# Mutating a minibinder against a Hoeflea amino acid transporter

The target is an amino acid transporter from Hoeflea, possibly a single domain of it.

Target sequence: MPGQRLAETLHAIANAAPAASGNWWIIGSGALVLSGIDIGEPHDIDLFTDRASALVFLDYWKQPVPPPQPDPHFRSDPFARICIEGLLPIDLLADLHLHENGHWNPVRLESRIAVDWAGATVFVPSLEEQHTLFLRFGRKKDRERAALIGDRLSHRQA

Starting minibinder: NRLSLRERLVRLLRRAAERTGNHDSYEKLIDRVLNADEEDDSDFEGGGGFFDFEGKTREERDREMAEMYLDFFSELFGIPREELEREIRAQ

Structure prediction before any mutation:
């Protein structure tokens, strides 16, 4: 059924989350869909949190803590791609940093919006923070996503 | 034999694997560099996931990939970025 993998994935995250001590968010394309911006079904779910909470998610899903992932564009410790049958892939992003103009800058989110989706409660950043984050990611597809958010924000203000 | 820019990056990544002992992660990164022309719709799969490849030649893509790795290698090896840039672009 359309959207069933998304719903099952959000339930899996929401079921694991009570053991985590820190805040967590869905970011990226999944957060857009959860915010009501139609980009079709996401192909994965980006789960952003702190390191301690990420270890709780890994333990709950019986996944190993991966070694550091070298990448010239982002740093996350840990970074884990979690593939469980029936779910969308989950990219777990602990303490995410982005390489910007020669510097490693943390991702920090000040907003946290609760979204109920098919009976699961999950959290996303505000549209304003999602807009900023997509511009920080900076690829053409990210700029297109930022533009969709900008259009939505303009209609709210009209 | 002259090495392509992509082959030079792979050699540096193998050197990084030896330096850090993190062979499994660097082999995955090497695979992503070697296959960077393939489209990838994941937001965060590393290596190729943040490159903007639309409308660019392979040479342009390879240069952009090299630019992202210069700071990474400079930090890891303790070599000034401009020295690495000359080394990578000397062909």
């Amino acid at each position: 059924m359309p959207g069933q993998r998304l719903a099952e994935t959000l339930h899996a995250i929401a079921n694991a989350a009570p053991a985590a001590s820190g805040n967590w968010w869905i970011i990226g394309s999944g957060a857009l869909v959860l915010s009501g911006i139609d980009i079709g079904e996401p192909h994965d779910i980006d789960l952003f949190t702190d390191r301690a909470s990420a270890l709780v998610f890994l333990d709950y899903w019986k996944q190993p803590v991966p070694p550091p992932q070298p990448d010239p564009h982002f740093r996350s410790d840990p970074f884990a791609r979690i593939c469980i049958e029936g779910l969308l892939p989950i990219d777990l992003l602990a303490d995410l940093h982005l390489h910007e103009n020669g510097h490693w800058n943390p991702v920090r989110l000040e907003s946290r919006i609760a979204v109920d989706w098919a009976g699961a409660t999950v959290f996303v950043p505000s549209l304003e923070e999602q807009h900023t984050l997509f511009l920080r990611f900076g690829r053409k597809k990210d700029r297109e996503r930022a533009a969709l958010i900008g259009d939505r924000l303009s209609h709210r203000q009209a | 034999n002259r090495l392509s820019l992509r082959e030079r990056l792979v050699r540096l990544l193998r050197r990084a694997a030896e330096r850090t002992g993190n062979h499994d992660s660097y082999e995955k990164l090497i695979d992503r560099v070697l296959n960077a022309d393939e489209e990838d719709d994941s937001d965060f799969e590393g290596g190729g996931g943040f490159f903007d490849f639309e409308g660019k030649t392979r040479e342009e893509r390879d240069r952009e990939m090299a630019e992202m790795y210069l700071d990474f290698f400079s930090e890891l090896f303790g070599i000034p970025r401009e020295e690495l840039e000359r080394e990578i672009r000397a062909q």

Every structure here, and every gain, loss or tie in binding, is computed rather than measured.

Candidate 1. Versus the starting design, the Glu45Leu+Phe50Trp variant is predicted to be the stronger binder. In the binder's loop, Glu45 lies against target Arg81, whereas Leu45 reaches target Phe74 and Phe137, plausibly good partners for a nonpolar side chain. Trp50 keeps Phe50's contacts with target His73 and Arg139 but leaves those phenylalanines. Neither mutation can be credited alone; both carry forward in the reference, the best design so far.

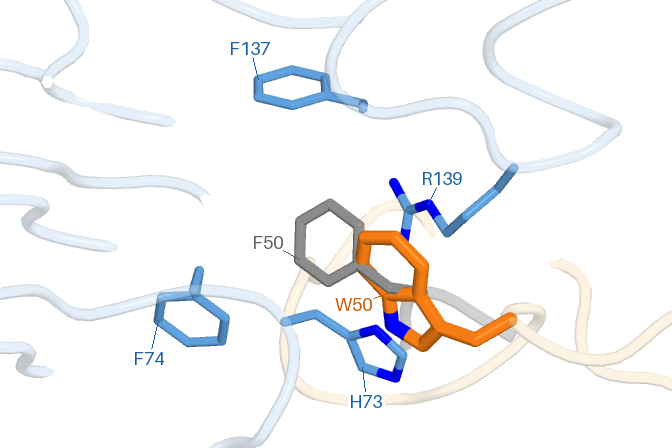
Phe50Trp beside target His73, Phe74, Phe137 and Arg139, with the old side chain gray, the new one orange and target residues blue. Each close-up shows one of several predicted models, with close polar atoms joined by dashes; some don't hold up in repeat predictions, and the text doesn't count them.

Candidate 2. Met68Val appears highly beneficial to predicted binding. On the binder's third helix, Met68 touches target His73, while Val68 also meets Pro72. A short, branched side chain may sit more snugly against this target loop, though so small a contact change hardly explains the size of the gain. Val68 joins the reference.

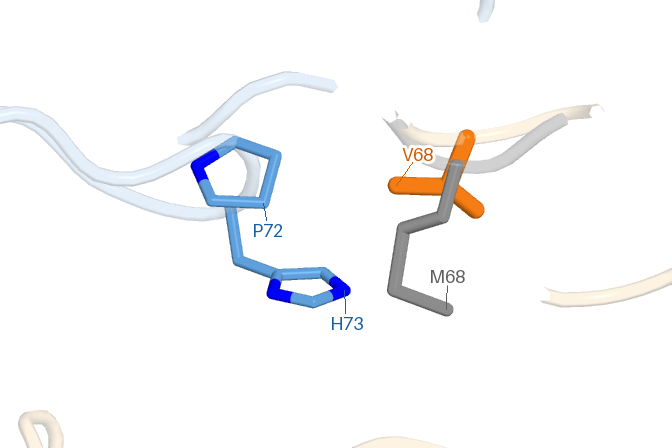
Met68Val with target Pro72 and His73.

Candidate 3. For Ser25Gln+Tyr69Gly, the computed outcome is strongly negative. In the reference, binder Ser25 hydrogen-bonds to the backbone of target Pro68 and touches Pro70, while binder Tyr69 rests on Pro72. Glycine removes that ring and may loosen the third helix, but the variant cannot be placed reliably, so the cause is uncertain.

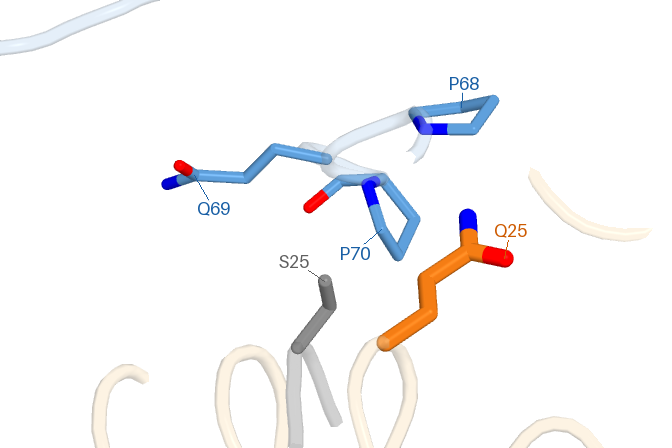
Ser25Gln near target Pro68, Gln69 and Pro70, with the variant overlaid on the reference pose.

Candidate 4. Versus the reference, the Lys28His variant is predicted to bind far more weakly. Lys28, on the binder's second helix, has no lasting contact, and histidine only grazes target Gln69. Elsewhere, binder Phe44, Leu45 and Glu75 lose contacts with target Arg139, Phe137 and Trp104, respectively. These distant shifts may matter more than the local change.

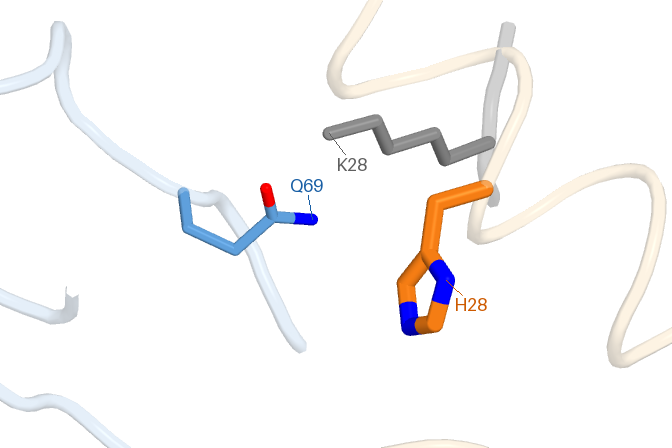
Lys28His with target Gln69.

Candidate 5. Leu45Ile+Gly49Ser+Trp50Phe+Val68Met appears very detrimental to modelled binding. Binder Leu45 now nestles among target Phe74, Leu93 and Phe137, but isoleucine retains only Phe137. Ser49, like glycine, merely brushes target Arg139, Phe50 keeps tryptophan's partners, and Met68 loses target His73. Poorer packing at 45 and the reversal of Val68 are both plausible causes.

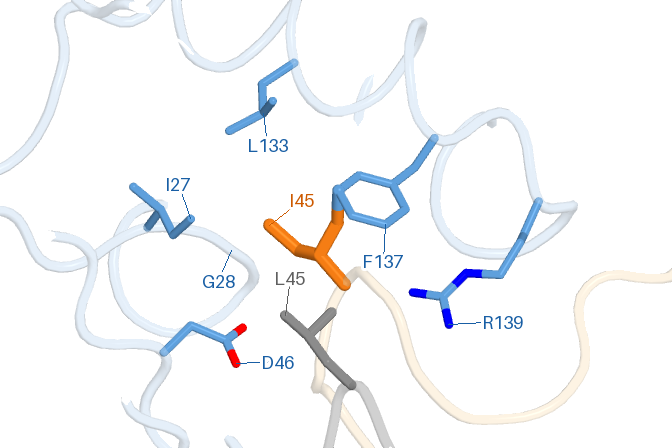
Leu45Ile near target Asp46, Phe137 and Arg139, with the reference overlaid on the new pose.

Candidate 6. Leu45Ser+Phe51Leu gives a sharply negative computed outcome. Binder Ser45 leaves the hydrophobic patch and hydrogen-bonds to target Arg81 and Asp91, while Leu51 loses the contact that Phe51 makes with target His73. The new polar bonds apparently cannot repay the lost packing.

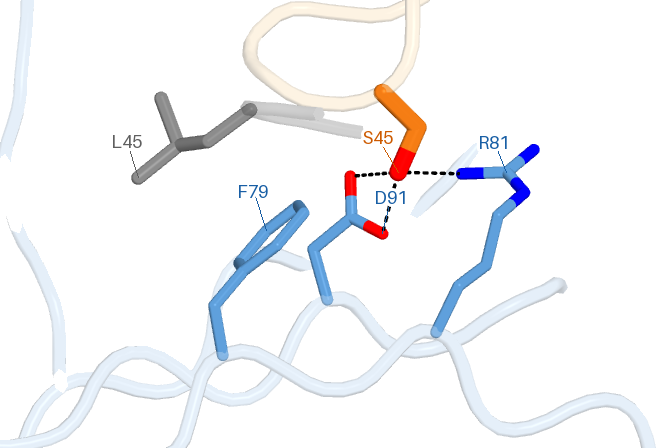
Leu45Ser near target Phe79, Arg81 and Asp91, with the reference overlaid on the new pose.

Candidate 7. The Gly46Lys+Phe72His variant is expected to be a much weaker binder than the reference. Binder Gly46 skims target Gln69, Phe74 and Phe79, whereas lysine finds no steady partner. On the third helix, Phe72 covers target Pro70, Asp71 and Pro72, but histidine keeps only Pro70. A smaller, more polar ring may suit prolines less well, and the binder's loop may need glycine's flexibility.

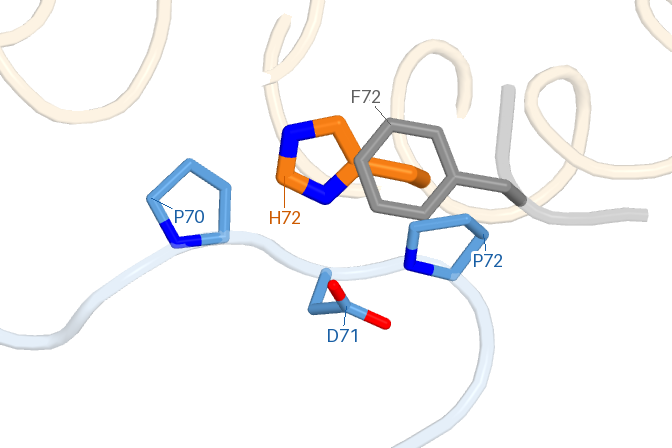
Phe72His with target Pro70, Asp71 and Pro72.

Candidate 8. Tyr26Arg+Asp52Phe appears severely detrimental to predicted binding. Binder Tyr26 lies on target Pro70, a contact arginine fails to keep. Binder Asp52 forms a salt bridge with target Arg143, whereas phenylalanine only grazes Lys140. Both loop positions seem to lose the chemistry that matches their partners.

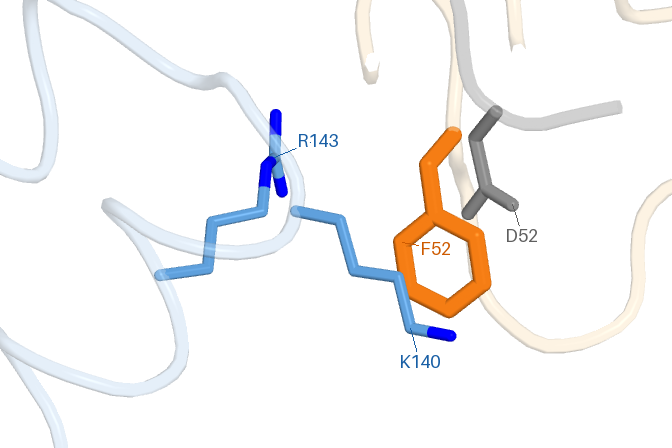
Asp52Phe with target Lys140 and Arg143.

Candidate 9. For Leu29Tyr, the computed outcome is negative. On the binder's second helix, Leu29 sits against target Pro70; tyrosine instead hydrogen-bonds to that proline's backbone. Binder Asn22 and Ser25 also release the backbone of target Pro68. Leucine may simply fit this spot better than a bulky, polar-tipped ring.

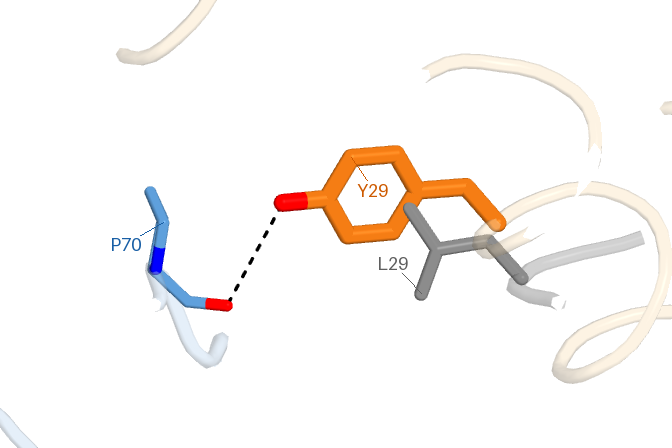
Leu29Tyr near target Pro70, with the reference overlaid on the new pose.

Candidate 10. The Leu29Phe+Phe44Ala+Leu45Met+Phe51Gln variant is predicted to bind far less well than the reference. Binder Phe44 ordinarily lies across target Phe79, Arg81 and Asp91, and alanine removes its ring. The other mutations disturb residues facing target Pro70, the hydrophobic patch and His73. No dependable pose emerges, so the blame cannot be divided.

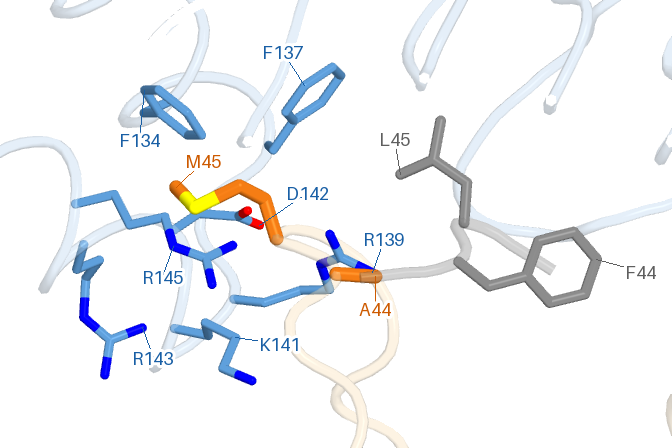
Leu45Met and Phe44Ala near target Phe137, Arg139 and Lys141, with the variant overlaid on the reference pose.

Candidate 11. Arg2Pro appears inconsequential for predicted binding. Neither side chain, near the binder's N-terminus, makes a lasting contact with the target, which fits the lack of effect. The reference stays unchanged.

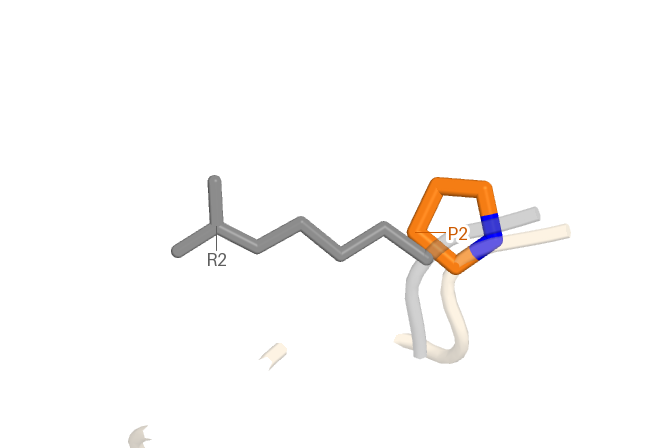
Arg2Pro, with no target residue close enough to draw.

Candidate 12. Leu29Val+Leu45Ile+Tyr69Phe+Phe72Ile has a strongly negative computed outcome. Binder positions 29, 69 and 72 line the target's Pro70–Pro72 stretch, and 45 faces the hydrophobic patch. All remain hydrophobic, suggesting that shape matters too, but the modelled pose is too uncertain to show what goes missing.

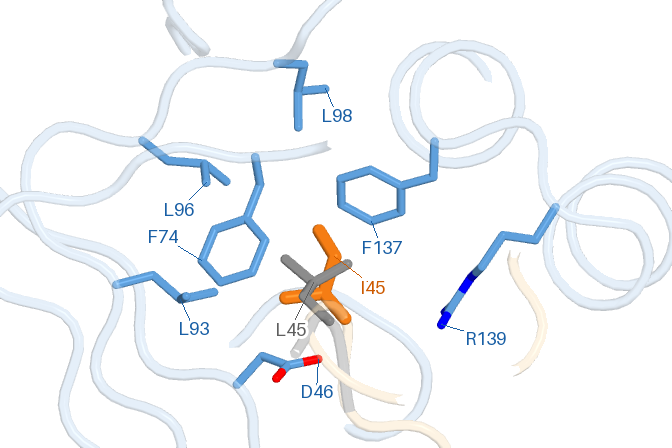
Leu45Ile with target Phe74, Leu93, Leu96 and Phe137.

Candidate 13. Versus the reference, the Arg2Pro+Ala16Met+Lys28His+Gly49Asp variant is predicted to be the stronger binder. Binder positions 2 and 16 stay clear of the target. Where Gly49 only brushes target Arg139 and Lys140, Asp49 forms salt bridges with Arg139 and Lys141. His28 now leans on target Gln69 and hydrogen-bonds to the Pro70 backbone, although binder Asn22 and Ser25 let go of Pro68. Charge pairing is a plausible source of the gain, but is not tested alone, and His28, harmful by itself, seems to depend on its context. All four mutations enter the reference.

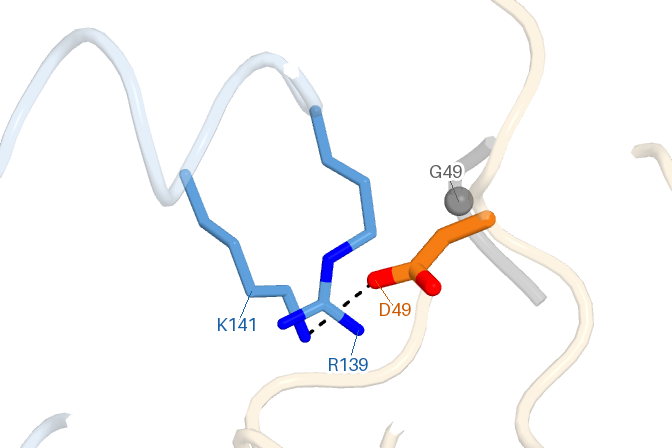
Gly49Asp with target Arg139 and Lys141.

Candidate 14. His28Asn+Ser42His+Phe51His+Leu76Ile appears highly detrimental to modelled binding. Binder Asn28 loses the bond to the target's Pro70 backbone, and Ile76 loses Leu76's contact with that proline. His51 still meets target His73, and His42 adds hydrogen bonds to target Asp44 and Arg81. The weaker hold on Pro70 may outweigh these additions.

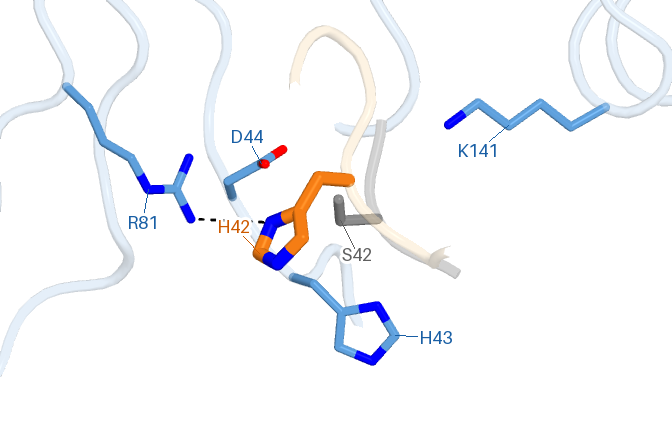
Ser42His with target His43, Asp44, Arg81 and Lys141.

Candidate 15. For Trp50Ala+Phe51Arg+Glu75Asp+Arg89Tyr, the computed outcome is heavily negative. Binder Ala50 gives up target His73 and Arg139, and Arg51 leaves His73 for Lys140 and a salt bridge with Glu144. The shorter Asp75 loses Glu75's links to target Arg75 and Trp104, while position 89 stays out of contact. Binder Asp49's salt bridges also vanish, perhaps because the neighboring rings help position it.

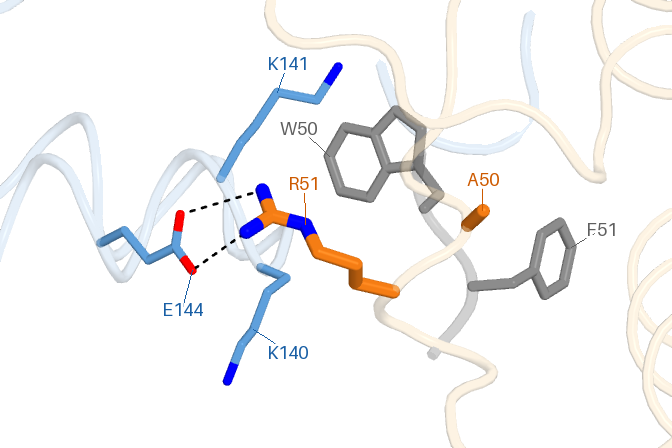
Phe51Arg and Trp50Ala near target Lys140, Lys141 and Glu144, with the reference overlaid on the new pose.

The best design overall is candidate 13, which carries Arg2Pro+Ala16Met+Lys28His+Glu45Leu+Gly49Asp+Phe50Trp+Met68Val. It is predicted to bind far better than the starting design, and its interface is modelled with confidence.

Final minibinder: NPLSLRERLVRLLRRMAERTGNHDSYEHLIDRVLNADEEDDSDFLGGGDWFDFEGKTREERDREMAEVYLDFFSELFGIPREELEREIRAQ

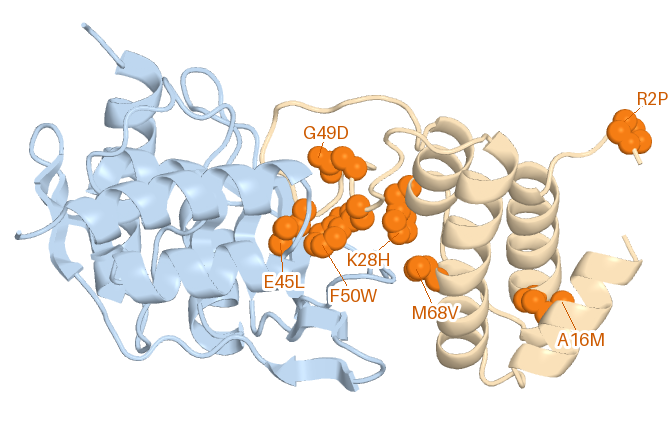
The final complex, with the target pale blue, the binder pale orange and the side chains that differ from the start as orange spheres.

Against this target, the predictions favor a binder loop that combines hydrophobic and acidic side chains. Leu45 fills the patch of target Phe74, Leu93, Leu96 and Phe137, Phe44 lies against target Phe79 and Arg81, and aromatic residues at 50 and 51 meet target His73. Aspartates at binder positions 43, 49 and 52 pair with the target's basic Arg139, Lys141, Arg143 and Arg145.

Along the target's Pro70–Pro72 stretch, the predictions favor close nonpolar packing: compact Val68, the clearest single improvement, together with Leu29, Leu76 and the rings of Tyr26, Tyr69 and Phe72. Binder Arg32 and Glu75 add salt bridges to target Asp71 and Arg75, while His28 is favored only alongside the mutations that accompany it.

The predictions argue against trading packing for new hydrogen bonds, stripping interface rings, shortening Glu75 or assuming that one hydrophobic side chain can stand in for another. Most of these preferences come from combined mutations, so they are less certain for any single position.